# Fitting an antibody to an HTH domain protein

How do you grip a surface where charged and greasy side chains sit side by side? This site on an HTH domain protein spreads across helices and loops, mixing arginines and lysines with acidic residues, small hydrophobic patches and exposed backbone. A binder has to cover the nonpolar parts while compensating the polar groups for the water they lose.

Target sequence: MVNERFTPTENQERVLDVFKKGREIPDEPWGYANPLRIRAETGMKKQRVNDALGSLVDAGWIEQHHVDDEPVRGLYRFVDDPREE

The binder is an antibody Fv, starting from these heavy and light variable domains: VH: DVQLQESGPSLVKPSQTLSLTCSVTGDPNKNYFRSWIRKFPGNRLEYMGYVQNKDDEEYNPSLKSRISITRDTSKNQYYLDLNSVTTEDTATYYCANAELYYWGQGTLVTVSA VL: DIVLTQSPATLSVTPGNSVSLSCRASQSLSPFLHWYQQKSHESPRLLIKYASSRDSGIPSRFSGSGSGTDFTLSINSVETEDFGMYFCQQALDDLLTFGGGTKLEIK

Every structure and binding outcome here is a computed prediction, and none is an experimental measurement. Residues are numbered sequentially along each chain, not by an antibody convention.

At the start, heavy F33 rests on target L36 and R39, and light F32 on target A33, N34, R37 and L75. Light D94 forms salt bridges with target R39 and K46, while the backbone of light A91 and L92 hydrogen-bonds to target N34. Each variant is made from, and compared with, the working design, meaning the best so far.

1. Is predicted binding lost with heavy D56G? No, it's about the same. This CDR-H2 aspartate only grazes target R39 and K46, and glycine makes no lasting contact. Heavy Q52 also loses its hydrogen bond to target R39, apparently at little cost. The working design keeps the aspartate.

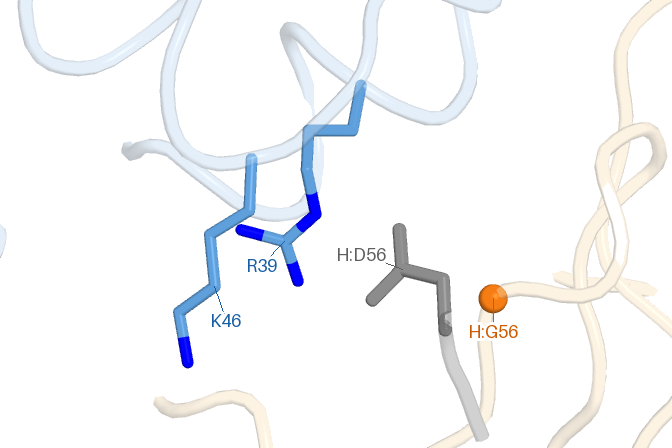
Heavy D56G near target R39 and K46, with the old side chain in gray, the new in orange and target residues in blue. Here and below, any dashes link polar atoms that lie close in one sampled model; a bond that most other predictions lack is treated as absent in the text.

2. Would one expect heavy Q52H to bind less well than the working design? No, one would expect better binding. The CDR-H2 glutamine hydrogen-bonds to target R39 and the backbone of target G43 and M44. Histidine instead lies against target G43, and heavy D56 settles onto target R39 and K46. Closer packing may outweigh hydrogen bonds that water could also supply. The replacement is carried forward.

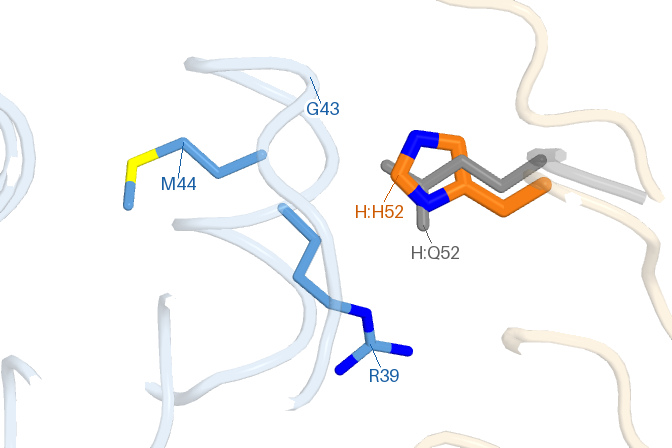
Heavy Q52H beside target R39, G43 and M44.

3. How would you describe the impact of heavy L100K + light S52T on binding? Positive, according to the prediction. In CDR-H3, leucine has no stable contact, whereas lysine just reaches target A40 and E41. Light position 52, in CDR-L2, stays uninvolved, and light Y50 loses its hydrogen bond to target R37. A positive charge near a glutamate might help, but the contacts offer no firm explanation. Both replacements are kept.

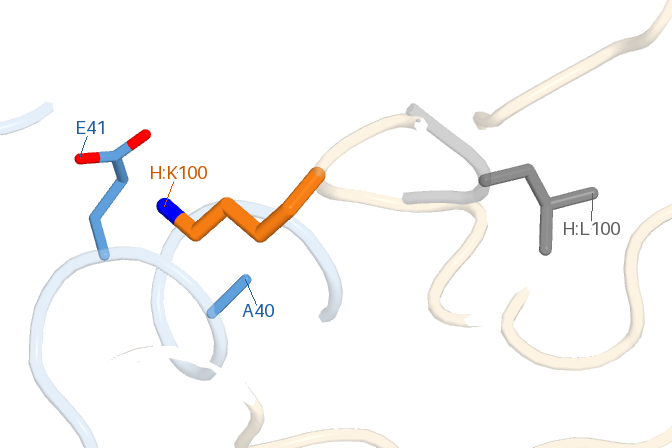
Heavy L100K near target A40 and E41, with the old binder overlaid on the new pose.

4. Is binding lost with light S28I? No, it's predicted to be preserved. The CDR-L1 serine touches target V72, and isoleucine extends to target V67 as well. A hydrophobic side chain looks a natural match for valines, yet the extra contact brings no clear benefit. Serine stays.

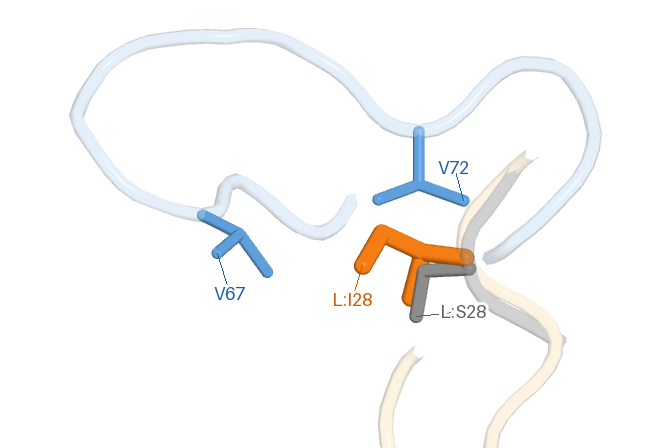
Light S28I beside target V67 and V72.

5. Would one anticipate weaker binding from heavy F33L + light S53A? Yes, weaker binding is predicted. The CDR-H1 phenylalanine spans target L36, R39 and A40, but leucine misses the arginine. In CDR-L2, alanine keeps serine's contact with target D27, while elsewhere light S28 leaves target V72. A flat ring may suit arginine better, though the pairing prevents assigning blame. Neither replacement is kept.

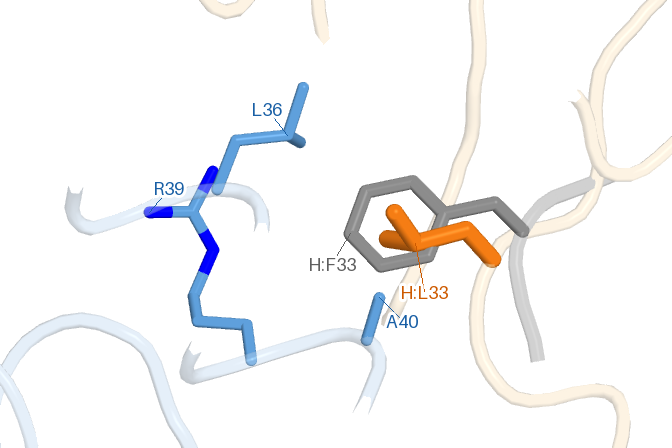
Heavy F33L with target L36, R39 and A40.

6. What is the impact of light L92H on predicted binding? Negative. The CDR-L3 leucine nestles against target N34 and L75. Histidine retains the backbone hydrogen bond to target N34 but shifts its packing to target R73, bonding to that residue's backbone. Other contacts rearrange, with light Y50 gaining target R37 and light P31 losing target Y32. The new polar contact probably fails to repay the lost leucine packing, and leucine stays.

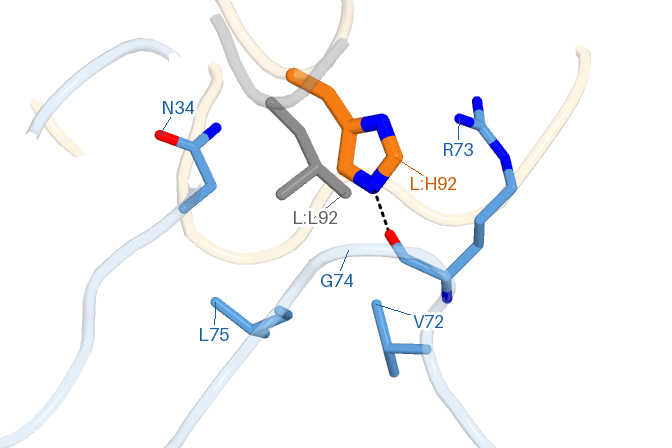
Light L92H among target N34, V72, R73, G74 and L75.

7. Is binding lost with heavy Y50W + light P31V? Yes, modelled binding declines. In CDR-H2, tryptophan trades tyrosine's hydrogen bond to target R39 for contact with target L36. In CDR-L1, proline touches target P29 and Y32, but valine reaches only the former. The salt bridge from heavy E58 to target K46 also disappears. Either replacement could be responsible, and both are dropped.

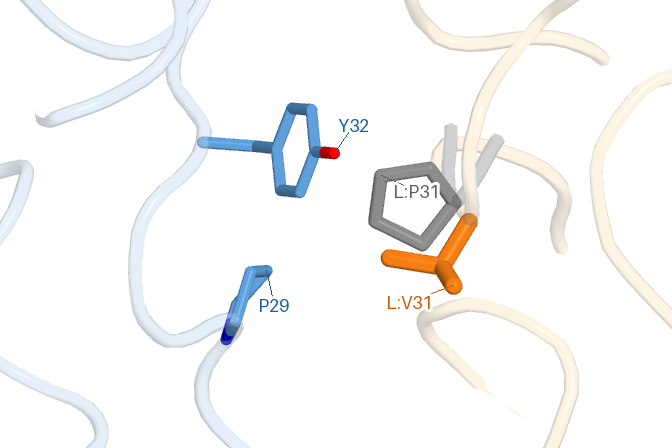
Light P31V beside target P29 and Y32.

8. Would one expect heavy F33Y + light S53Y to bind less well? Yes, weaker binding is expected. Heavy Y33 hydrogen-bonds to target R39 but gives up target L36, while light Y53 spreads from target D27 onto E28 and P29. Heavy H52 and N53 gain bonds to the target backbone, and heavy D56 comes away from target R39 and K46. The lost packing may matter more than the additions. The working design is unchanged.

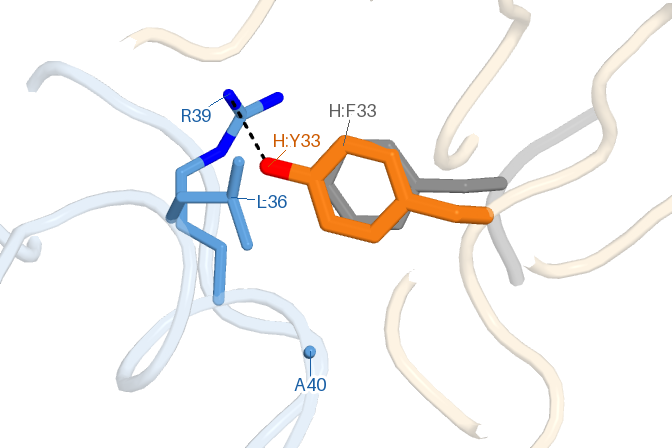
Heavy F33Y with target L36, R39 and A40.

9. How would you describe the effect of heavy K100G + light L95P? Strongly negative for predicted binding. Glycine removes lysine's glancing contact with target A40 and E41, and neither residue at light position 95 engages the target. Amid other shifts, heavy H52 and D56 leave target R39, and light K49 leaves target D27. Direct contacts hardly explain so large a drop. Glycine loosens a backbone and proline restricts it, so CDR-H3 or CDR-L3 may change shape. Both are discarded.

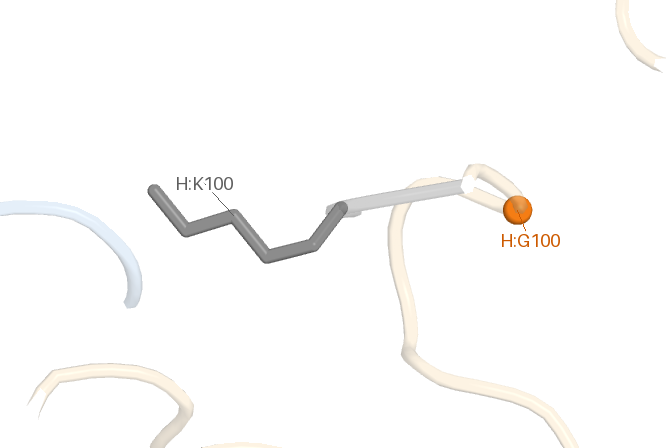
Heavy K100G, with the old binder overlaid on the new pose and no target residue close enough to draw.

10. Is binding lost with light F32L + light D94E? Yes, predicted binding falls sharply. The CDR-L1 phenylalanine covers target Y32, A33, N34, R37 and L75, of which leucine retains only N34 and L75. In CDR-L3, glutamate preserves aspartate's salt bridges to target R39 and K46, although heavy D56 loses its packing there. The missing ring is a plausible cause, but the longer acid could contribute. Neither is adopted.

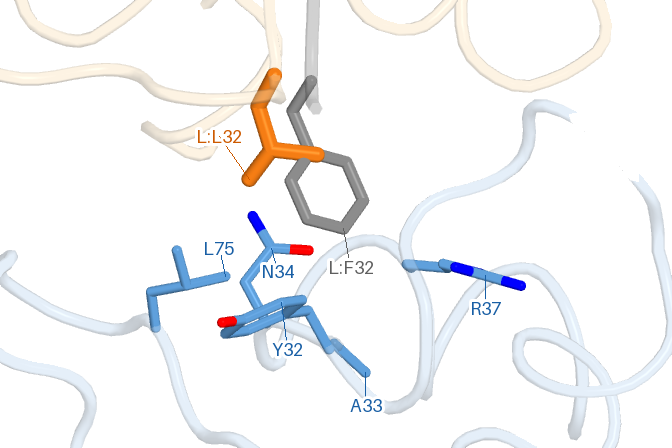
Light F32L among target Y32, A33, N34, R37 and L75.

11. Would one anticipate weaker binding from heavy Y50T? Yes, much weaker binding is predicted. Tyrosine hydrogen-bonds to target R39, whereas threonine makes no persistent contact. Heavy D56 also slips off target R39 and K46, and light S28 off target V72. Threonine has a hydroxyl too, so this lone replacement suggests that tyrosine's reach and bulk matter. Tyrosine stays.

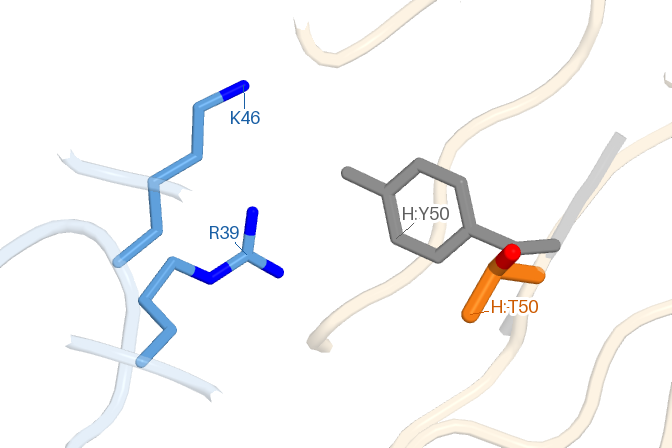
Heavy Y50T near target R39 and K46.

12. What is the impact of light D93L on binding? Positive, by prediction. The CDR-L3 aspartate only brushes target L36 and R73, while leucine lies against that arginine. Light Q27 gains a hydrogen bond to the backbone of target R73, and light Y50 regains its bond to target R37. Arginine has a hydrocarbon stalk, which may make leucine a better neighbor than an acid that forms no salt bridge. Leucine joins the working design.

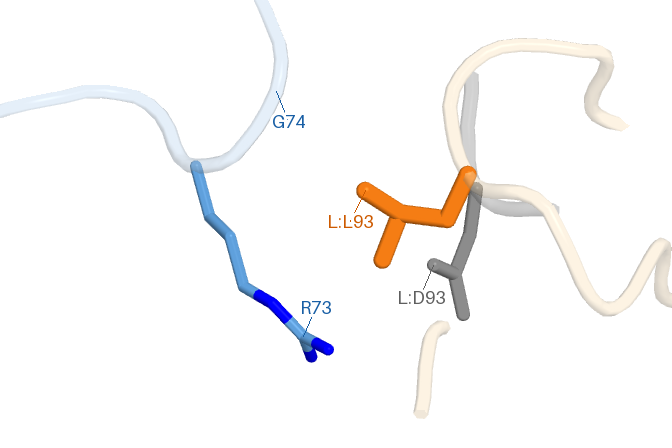
Light D93L beside target R73 and G74.

13. Is binding lost with light F32Y + light S53W? Yes, computed binding declines. The new tyrosine hydrogen-bonds to target R37 and the backbone of target Y32, and picks up target P29 while losing A33. Tryptophan keeps target D27 and adds packing and a backbone bond at target P26. Light Y50, however, loses its bond to target R37. The tyrosines may compete for that arginine, or tryptophan may be too bulky. Both replacements are set aside.

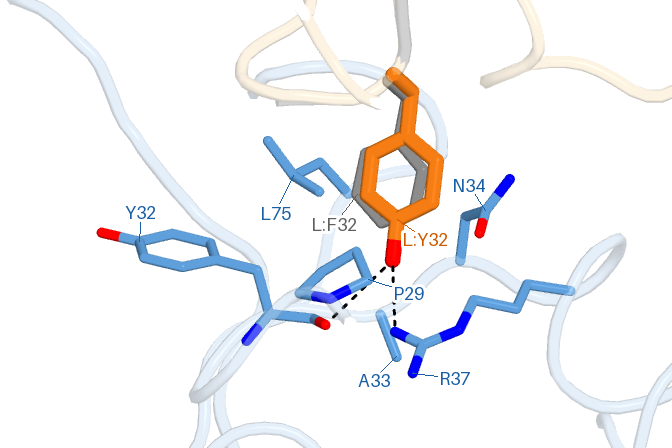
Light F32Y among target P29, Y32, A33, N34, R37 and L75.

14. Would one expect heavy F33I + light D94H to bind less well? Yes, that is the prediction. Isoleucine holds target A40 but loses L36 and R39. Histidine touches target L36 in place of aspartate's salt bridges to target R39 and K46. Each replacement takes a partner from target R39, and new packing there by heavy Y50 seems not to compensate. Neither is carried forward.

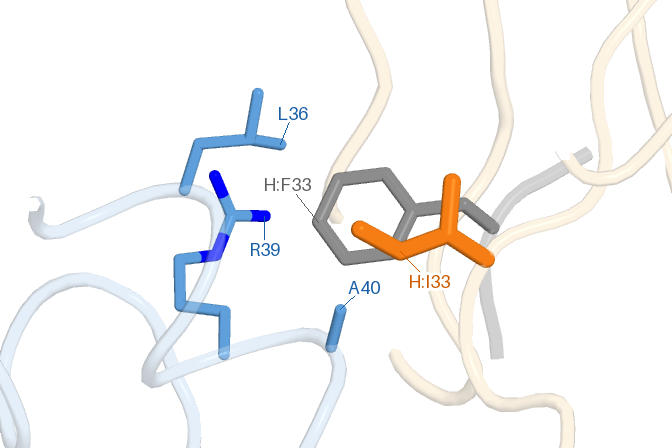
Heavy F33I with target L36, R39 and A40.

15. How would you describe the impact of light L93V? Negative for modelled binding. Valine gives up leucine's contact with target R73 and merely skims target L36. Light Q27 loses its bond to target R73, although heavy D56 gains a salt bridge to target K46. Hydrophobicity alone appears insufficient without leucine's extra length. Leucine remains.

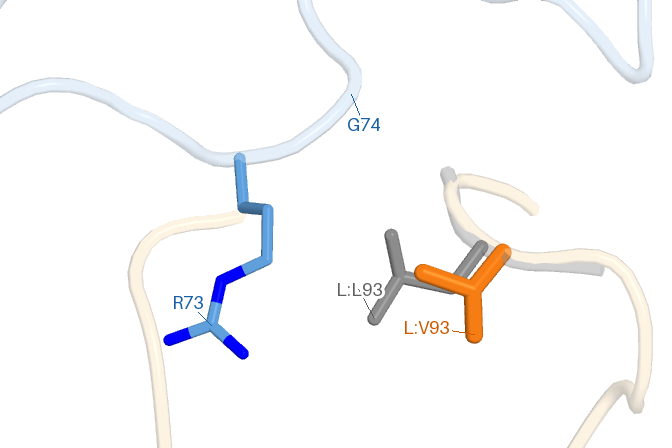
Light L93V beside target R73 and G74.

16. Is binding lost with heavy Y32T + light S30G? No, it's predicted to improve. In CDR-H1, tyrosine touches target G43, while threonine has no settled contact. In CDR-L1, glycine grazes target L75 just as serine does. Light Q27 loses its bond to target R73, and light P31 leaves target P29. These contacts don't explain the gain, though the loops may sit more comfortably. Both replacements are kept.

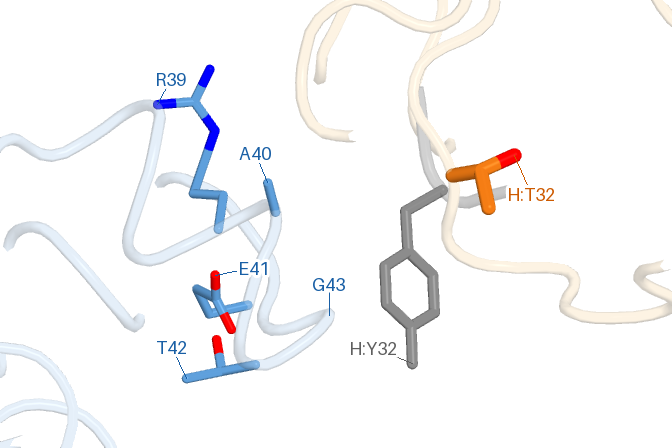
Heavy Y32T near target R39, A40, E41, T42 and G43.

The best design overall carries heavy Y32T + Q52H + L100K and light S30G + S52T + D93L. It is predicted to bind far better than the starting antibody, and its interface is modelled with confidence.

Final sequences: VH: DVQLQESGPSLVKPSQTLSLTCSVTGDPNKNTFRSWIRKFPGNRLEYMGYVHNKDDEEYNPSLKSRISITRDTSKNQYYLDLNSVTTEDTATYYCANAEKYYWGQGTLVTVSA VL: DIVLTQSPATLSVTPGNSVSLSCRASQSLGPFLHWYQQKSHESPRLLIKYATSRDSGIPSRFSGSGSGTDFTLSINSVETEDFGMYFCQQALLDLLTFGGGTKLEIK

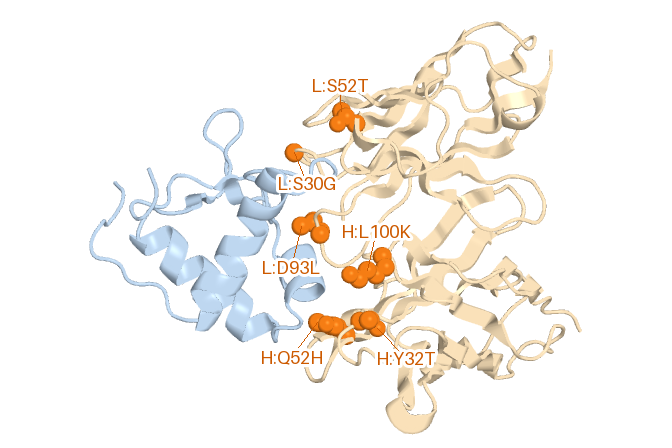
The final complex, with the target in pale blue, the binder in pale orange and side chains that differ from the start as orange spheres.

So what does this target want? Around target R39 and K46, the predictions favor acids supported by rings. Light D94, heavy D56 and heavy E58 supply salt bridges, although heavy D56 is dispensable in the starting design. Heavy Y50 offers a far-reaching hydroxyl, heavy H52 packs by target G43, and heavy F33 bridges target L36, R39 and A40.

Along the target's loops, the predictions favor well-fitted nonpolar side chains: phenylalanine at light 32, leucine at light 92 against target N34 and L75, and leucine at light 93 against target R73. The support for heavy F33, light F32 and light D94 comes from paired replacements, so it is less certain.

The predictions argue against shortening heavy Y50 or light L93, putting histidine at light 92, or combining glycine at heavy 100 with proline at light 95. They also discourage adding contacts for their own sake: variants that turn a central phenylalanine into tyrosine while enlarging light 53 gain hydrogen bonds, yet are predicted to bind less well.